# Design review of a minibinder against a Nocardia Asp23 family protein

Target, an Asp23 family protein from Nocardia (possibly one domain of it): MTADELIDRIVAAIDAVDGLRPTVPAGVALPDWVPRLGPHSAVDVAAEAVEIRVTATALPLPPLLDRLSAAVKEILAPTPWAAARLRIVVTDLDAGALDTTGRDDSRPAVS

Starting minibinder, 64 residues: SEEEYYEVSFSMNFDEDPEEVKRILKKLGEDLGNEAAKRELEEIAKNVDKLKGKRRFRIYIPKN

In silico complex, binder last:
Amino acid sequence: MTADELIDRIVAAIDAVDGLRPTVPAGVALPDWVPRLGPHSAVDVAAEAVEIRVTATALPLPPLLDRLSAAVKEILAPTPWAAARLRIVVTDLDAGALDTTGRDDSRPAVS
Amino acid sequence: SEEEYYEVSFSMNFDEDPEEVKRILKKLGEDLGNEAAKRELEEIAKNVDKLKGKRRFRIYIPKN
């Protein structure tokens, strides 16, 4: 498995967790000829470490992060990165999306 | 050390809807398993109207 194939699988694992998405940097004033960064930019793979950056779109976070951690550890286990340190960082909370977790706004019919 | 916690580092823009910001901070604090982080977020939420611009926060959530 190549590093690119590994990153593809990790991105898919992030997408499989409802409430998380890969963090894609919001480019400011990038020229049109510069390729836009995709979800693969959320994953850094090195010989001894894998870092994953996610944006939370739902709460509570601990179950979502535990699911992601477990899924990624399963992906790493049969690869040369099995012993790599796994670091998951939540870099952003999407404020509008977090409303949907509890439906806890001023609406009288929903708690 | 860090292997026992998830790092949550996020930005909140206090120039936007302050009631939504306040509610989100309180909800995040209630969902954390860390009482010190909860108190910190609640204190920020009490002062939303006095804050301006984008602010960056870092909290740690224990792993199960």

The site combined a target strand, Arg85 to Val90, the loop after it, and a neighboring loop and helix spanning Leu59 to Ser69. The binder's first strand paired with the target strand through backbone hydrogen bonds from Glu7 and Ser9 to target Val90. Along it, binder Tyr6 hydrogen-bonded to target Asp66, and binder Glu7 formed a salt bridge with target Arg87. The binder's first helix rested against target Leu59 and Leu93.

All structures here were modeled, so every effect on binding is a prediction rather than a measurement. Each design was made from and compared with the reference, the best binder up to that point, beginning with the starting sequence.

1. Changing lysine 27 to arginine and aspartate 31 to arginine, both in the binder's first helix, was predicted to improve binding, and this design became the reference. In a shifted pose, Arg27 left target Leu59 and grazed target Asp99 and Thr100, while position 31 kept target Leu59 but lost Pro60. Binder Leu28 gained target Leu98, and binder Glu20 no longer lay near the like charge of target Asp99. Added positive charge may have suited this acidic stretch, though neither substitution was isolated.

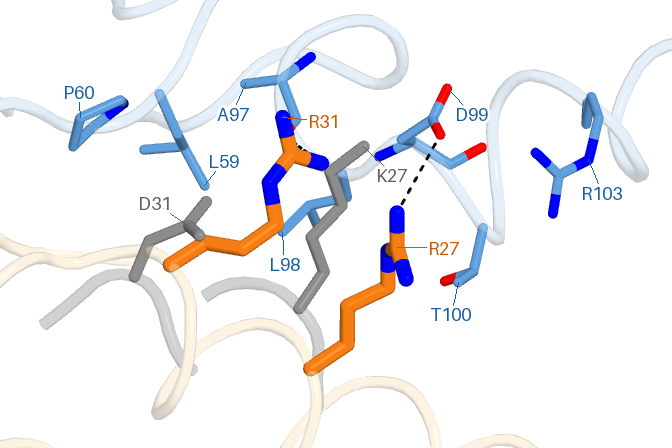
Lysine 27 and aspartate 31 to arginine near target Leu59, Pro60 and Asp99, with old side chains gray, new ones orange and target residues blue. Here and below, any dashes link polar atoms that lie close in one sampled model; some don't hold up in repeat predictions, and the text doesn't count them.

2. Tyrosine 6 to phenylalanine, glutamate 20 to leucine and glycine 33 to lysine were together strongly disfavored by the calculation. No reliable pose emerged. Binder Tyr6 had hydrogen-bonded to target Asp66 and the backbone of target Leu65, whereas the other two positions had made little or no contact. Loss of the tyrosine hydroxyl was a plausible but unproven cause.

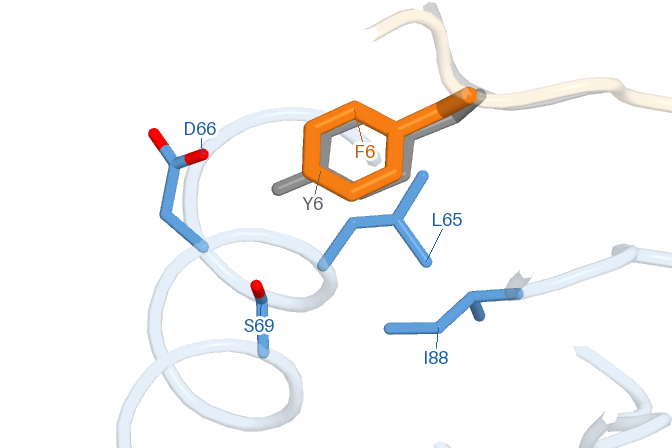
Tyrosine 6 to phenylalanine, with target Leu65, Asp66 and Ile88.

3. Predicted affinity decreased with isoleucine 24 to histidine and arginine 31 to leucine. The complex could not be modeled with confidence. In the reference helix, Ile24 had only brushed target Leu98 and Arg31 had lain against target Leu59. Either the more polar histidine or the lost charge could have been responsible.

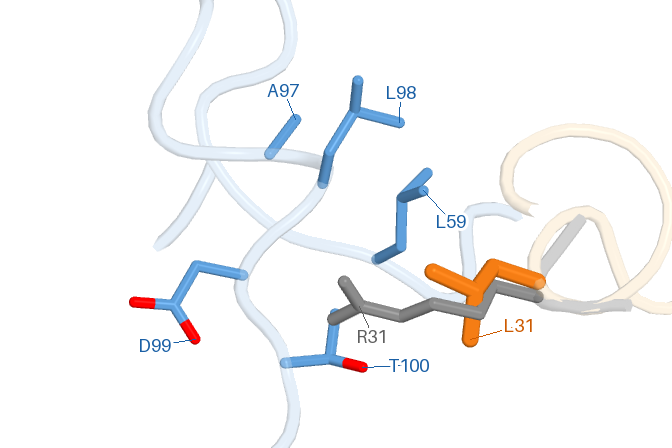
Arginine 31 to leucine, with target Leu59, Leu98 and Asp99.

4. Glutamate 7 to tyrosine, alone in the first strand, was predicted to impair binding severely. The binder had no dependable placement. Glu7 had paired with target Arg87, and a neutral aromatic ring cannot form that salt bridge, which suggested that the charge pair helped position the strand.

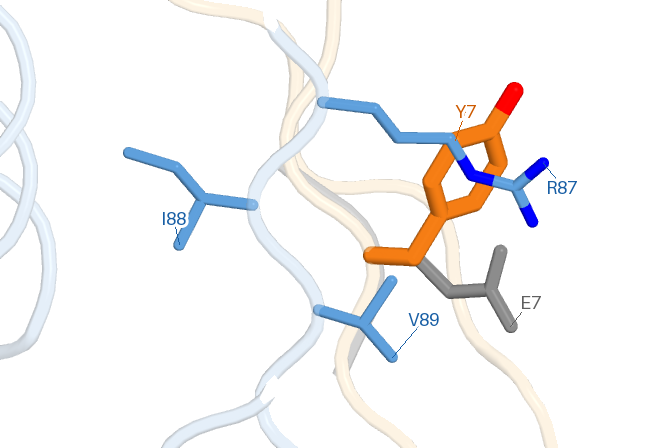
Glutamate 7 to tyrosine beside target Arg87, Ile88 and Val89.

5. The single substitution of arginine 31 to alanine was disfavored by the calculation. Alanine still touched target Leu59, but the pose moved: binder Ser9 lost target Thr91 and binder Phe10 lost target Leu93, while binder Asn64 gained a hydrogen bond to target Asp66. Arginine's length or charge apparently helped seat the wider interface.

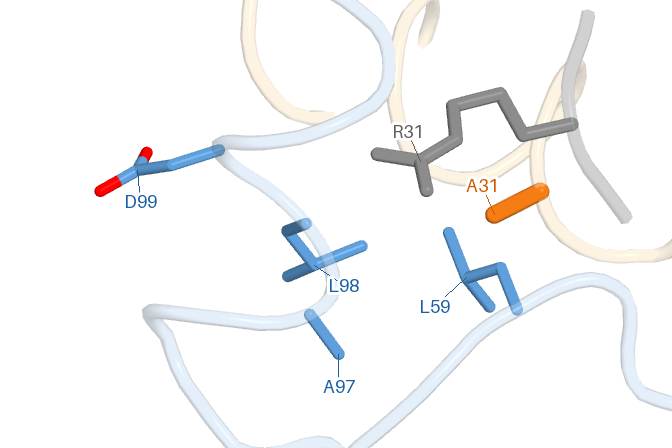
Arginine 31 to alanine, with target Leu59, Ala97 and Leu98.

6. With glutamate 3 to histidine, tyrosine 6 to phenylalanine and glutamate 20 to lysine, predicted affinity decreased sharply. The pose was uncertain. Binder Glu3, in the opening loop, had leaned on target Arg85, and binder Glu20 had lacked a stable partner. As in design 2, suspicion fell on the missing Tyr6 hydroxyl, again without a separate test.

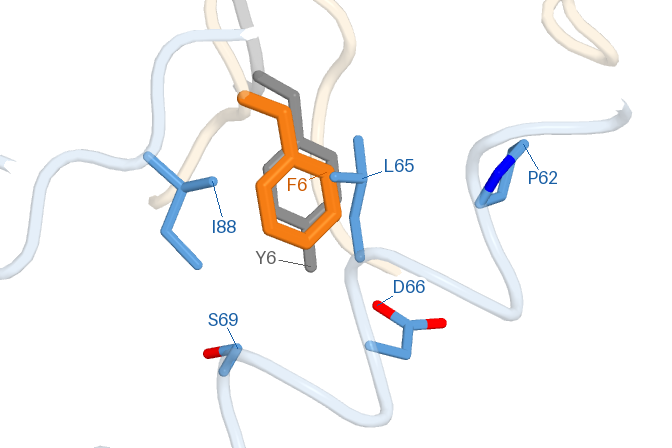
Tyrosine 6 to phenylalanine among target Pro62, Leu65, Asp66 and Ile88.

7. Serine 9 to phenylalanine was predicted to improve binding greatly and was carried into the new reference. This strand position kept its backbone hydrogen bond to target Val90, and the ring covered target Val89 as well as Thr91. Binder Glu7 gave up its contact with that valine, and binder Arg56, in the second strand, gained a salt bridge to target Asp92. The large nonpolar ring probably buried this face of the target strand better than serine could.

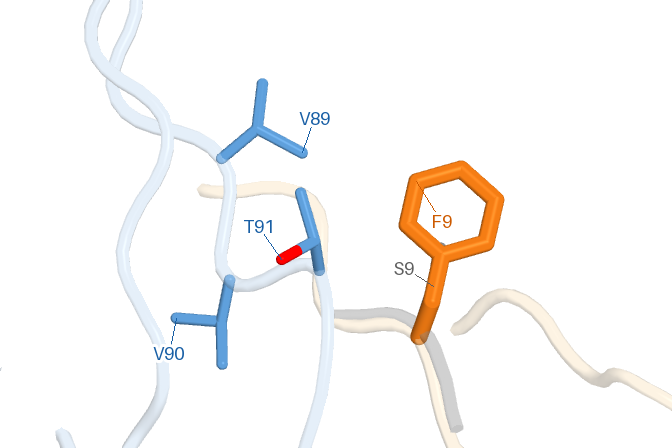
Serine 9 to phenylalanine, with target Val89, Val90 and Thr91.

8. Combining phenylalanine 9 to isoleucine with arginine 31 to aspartate was heavily disfavored by the calculation. Ile9 reached target Val89 but not Thr91, and position 31 exchanged target Leu59 and Thr101 for Pro60. As the pose moved, binder Leu32 lost its packing and backbone hydrogen bond with target Leu61. Both the smaller side chain and the charge reversal may have contributed.

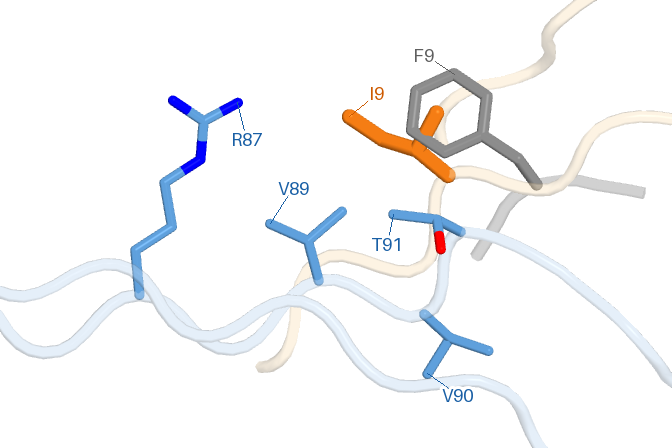
Phenylalanine 9 to isoleucine, with target Arg87, Val89 and Thr91.

9. Glutamate 3 to proline, phenylalanine 9 to isoleucine and arginine 31 to lysine brought a large decrease in predicted affinity. Pro3 made no lasting contact, Ile9 retained the phenylalanine's partners, and Lys31 kept target Leu59 but lost Thr101. The binder shifted, separating its Phe10 from target Leu93 and its Arg56 from target Thr91 and Asp92. Preserving hydrophobicity at position 9 and charge at 31 was insufficient in this combination.

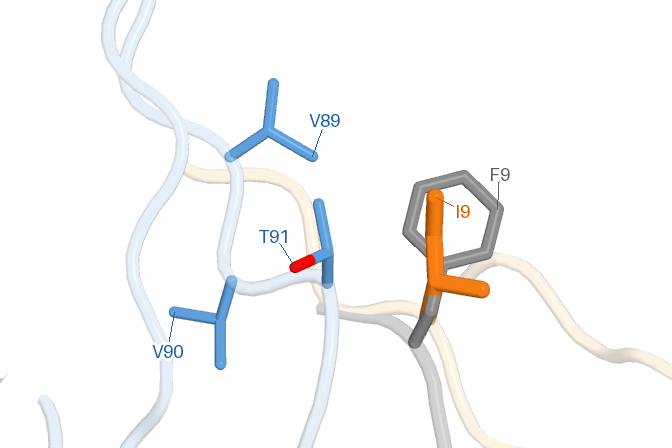
Phenylalanine 9 to isoleucine beside target Val89, Val90 and Thr91.

10. Phenylalanine 9 to glutamate, paired with arginine 56 to lysine, was predicted to impair binding greatly. Glu9 lost target Thr91, and Lys56 kept neither the salt bridge to target Asp92 nor the hydrogen bond to the target Thr91 backbone. Binder Phe10 also left target Leu93. Reduced nonpolar coverage and the loss of arginine's branched hydrogen-bonding group were both plausible costs.

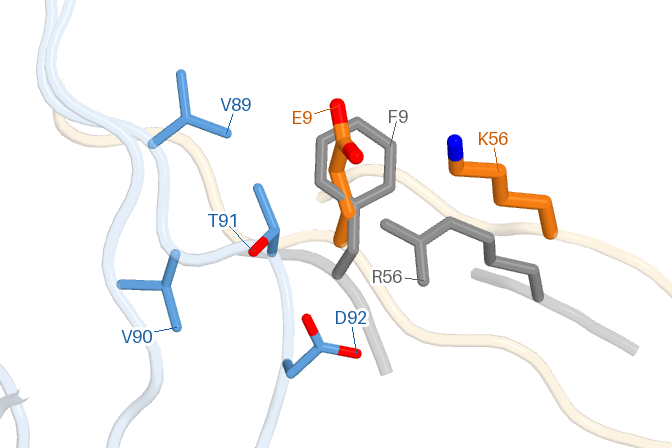
Phenylalanine 9 to glutamate and arginine 56 to lysine, with target Val89, Thr91 and Asp92.

11. A design carrying arginine 31 to proline, glycine 33 to methionine and isoleucine 61 to leucine was strongly disfavored by the calculation. In an altered pose, Pro31 met target Pro60 instead of Leu59, loop residue Met33 only skimmed target Pro62, and the binder's second-strand Leu61 lost that proline. The backbone hydrogen bond between binder Leu32 and target Leu61 disappeared. Proline may have distorted the helix end, although its effect was not isolated.

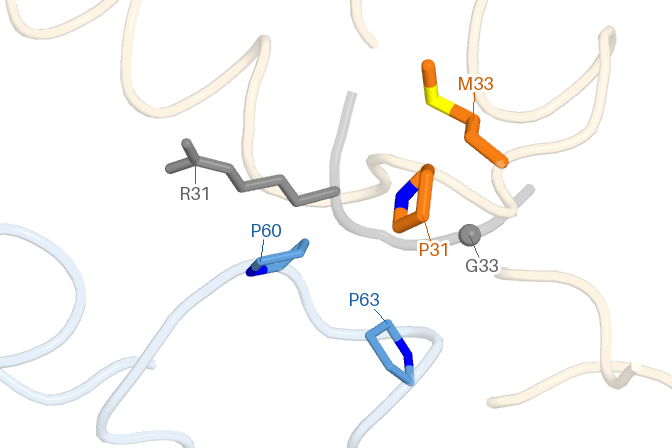
Arginine 31 to proline and glycine 33 to methionine near target Pro60 and Pro63, with the old binder laid onto the new pose.

12. After valine 8 to lysine, phenylalanine 9 to alanine and arginine 56 to leucine, predicted affinity decreased steeply. No trustworthy complex was obtained. Binder Val8 had nestled against target Leu61 and Val90, a nonpolar setting presumably ill suited to lysine. The other substitutions removed the ring over target Val89 and the charge facing target Asp92.

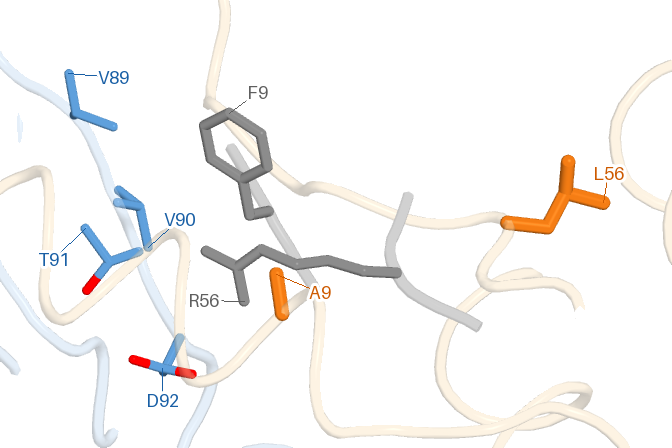
Phenylalanine 9 to alanine and arginine 56 to leucine near target Val89, Thr91 and Asp92, with the variant laid onto the earlier pose.

13. Valine 8 to isoleucine, phenylalanine 10 to tryptophan and leucine 28 to tyrosine were jointly predicted to impair binding severely. Ile8 kept target Leu61 and Val90, but Trp10 lost target Leu93, and Tyr28 traded target Leu93 and Leu98 for a glancing contact with Leu59. Every side chain grew without adding packing, suggesting limited room where the binder's strand and helix met the target.

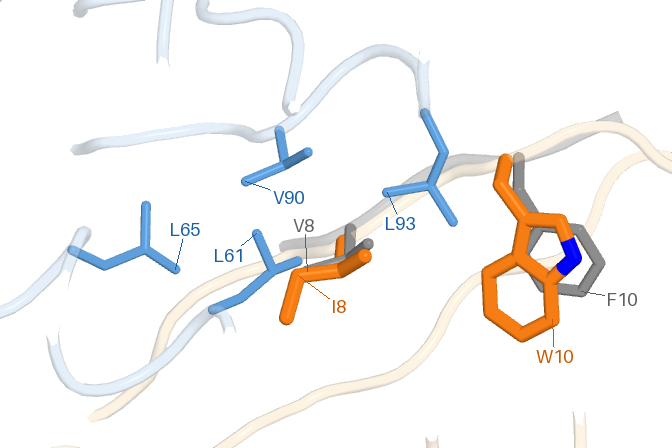
Valine 8 to isoleucine and phenylalanine 10 to tryptophan, with target Leu61, Val90 and Leu93.

14. The combination of glutamate 3 to glutamine, valine 8 to aspartate and arginine 27 to lysine was heavily disfavored by the calculation. The binder could not be placed reliably. In the reference, Glu3 had no regular partner, while Arg27 had bonded to the target Leu98 backbone and paired with target Asp104. Burying a charge at position 8 was a likely penalty, though lysine might also have weakened the Arg27 interactions.

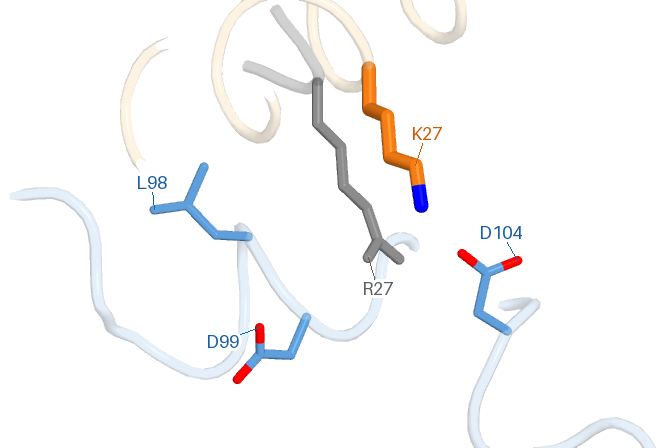
Arginine 27 to lysine near target Leu98, Asp99 and Asp104, with the variant laid onto the earlier pose.

15. Glutamate 2 to serine, glutamate 7 to serine and valine 8 to isoleucine greatly decreased predicted affinity. The model settled on no convincing pose. Binder Glu2 had made no persistent contact, and Ile8 had preserved its packing in design 13. Losing the salt bridge from binder Glu7 to target Arg87 was the likeliest explanation, consistent with design 4.

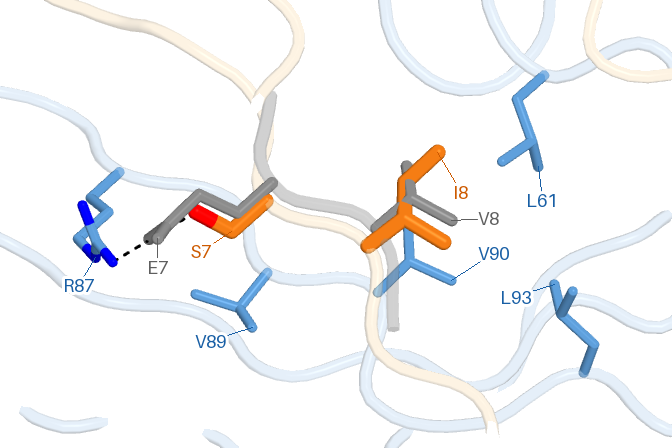
Glutamate 7 to serine and valine 8 to isoleucine, with target Leu61, Arg87 and Val90.

16. Serine 1 to proline, at the binder's amino terminus, was predicted to impair binding. Neither residue engaged the target steadily. Binder Arg31 lost its contact with target Thr101, but nothing at the substituted position explained the result.

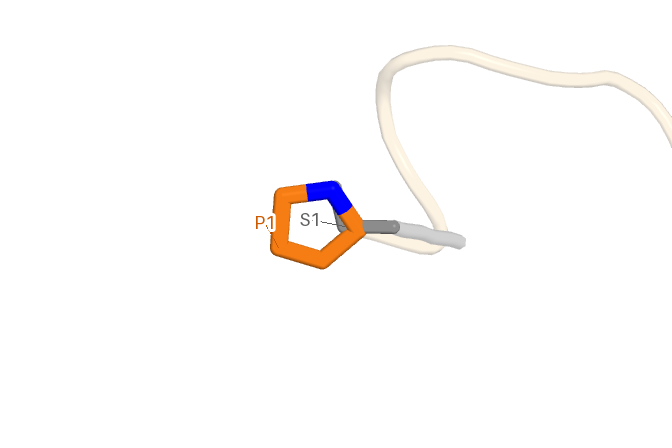
Serine 1 to proline, with no target residue close enough to draw.

17. Serine 1 to proline, now with glutamate 30 to arginine and leucine 41 to valine, was favored by the calculation, and all three entered the reference. These positions lay in the opening loop, first helix and second helix, respectively, and none held the target before or after, so the contacts did not explain the gain. Since proline alone had been disfavored, the benefit presumably depended on one or both accompanying substitutions.

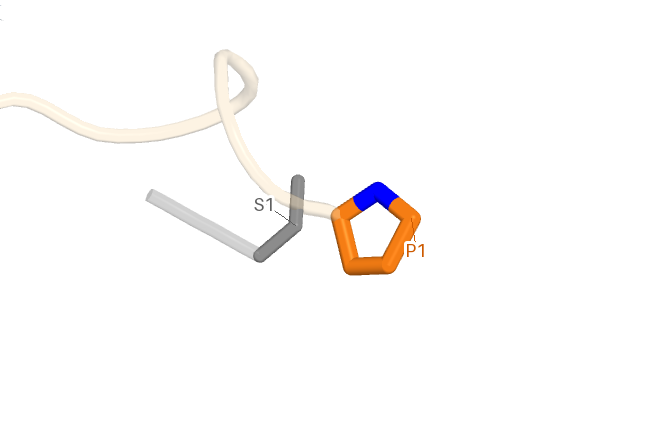
Serine 1 to proline, without any target residue in drawing range.

18. For glutamate 3 to methionine, glutamate 20 to leucine and arginine 27 to threonine, the decrease in predicted affinity was large. Met3 lost the contact with target Arg85 that Glu3 made in this reference, and Leu20 stayed unengaged. Thr27 grazed target Leu98, whereas Arg27 by then had no fixed partner. Binder Leu28 also came away from target Leu93, a possible contributor that could not be traced to one substitution.

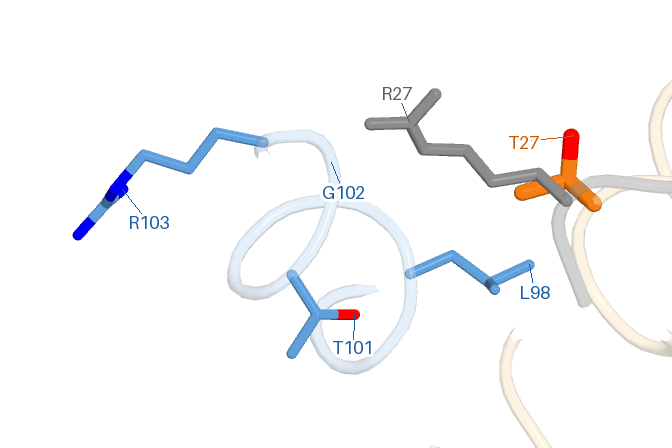
Arginine 27 to threonine, with target Leu98, Thr101 and Arg103.

19. Tyrosine 6 to alanine together with arginine 27 to isoleucine was predicted to impair binding greatly. Ala6 lost the hydrogen bonds to target Leu65 and Asp66 and scarcely reached target Leu65 and Ile88. Ile27 added only a faint contact with target Leu98, and binder Leu32 stopped packing against target Leu61. Removal of the tyrosine's ring and hydroxyl offered the most direct explanation, though it was not tested alone.

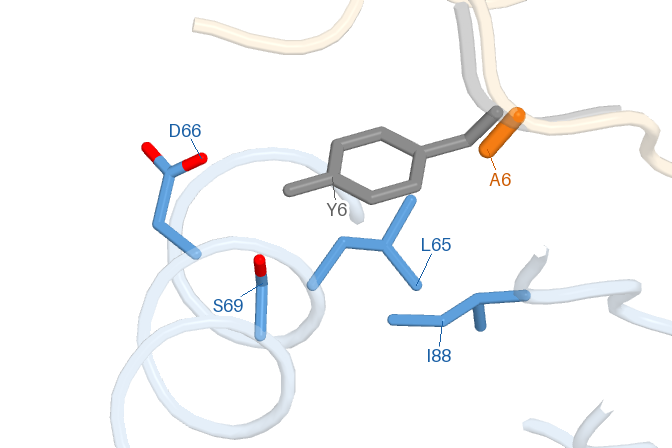
Tyrosine 6 to alanine, with target Leu65, Asp66, Ser69 and Ile88.

Design 17 was the best overall, with a large increase in predicted affinity over the start and a confidently modeled interface. It carried serine 1 to proline, serine 9 to phenylalanine, lysine 27 to arginine, glutamate 30 to arginine, aspartate 31 to arginine and leucine 41 to valine.

Final sequence: PEEEYYEVFFSMNFDEDPEEVKRILKRLGRRLGNEAAKREVEEIAKNVDKLKGKRRFRIYIPKN

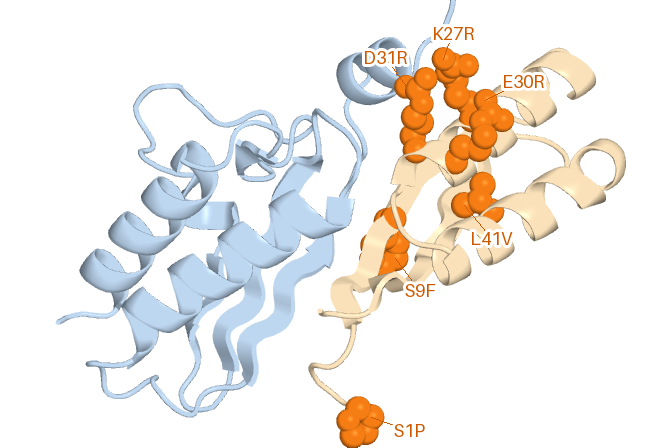
The whole final complex, with the target pale blue, the binder pale orange and side chains that differ from the start as orange spheres.

The predictions favored a binder strand paired with the target backbone at Val90, with a distinct role for each side chain. Position 6 suited tyrosine, whose ring and hydroxyl engaged target Leu65, Asp66 and Ile88, and position 7 suited an acid opposite target Arg87. Position 8 held a small nonpolar residue against target Leu61 and Val90. Phenylalanine at position 9, over target Val89 and Thr91, gave the only predicted gain traceable to a single substitution.

Around that strand, the favored arrangement placed binder Phe10 and Leu28 on target Leu93, and binder Leu32 and Ile61 on target Leu61. Arginine was preferred at binder position 31, against target Leu59, and at position 56, facing target Asp92.

Tyrosine at binder position 7, alanine at 31 and proline at 1 were each disfavored alone. On the less direct evidence of combined substitutions, the predictions also argued against removing the Tyr6 hydroxyl, putting a charge at position 8, replacing the Phe9 ring, enlarging positions 10 and 28, or exchanging Arg31 or Arg56, even for lysine.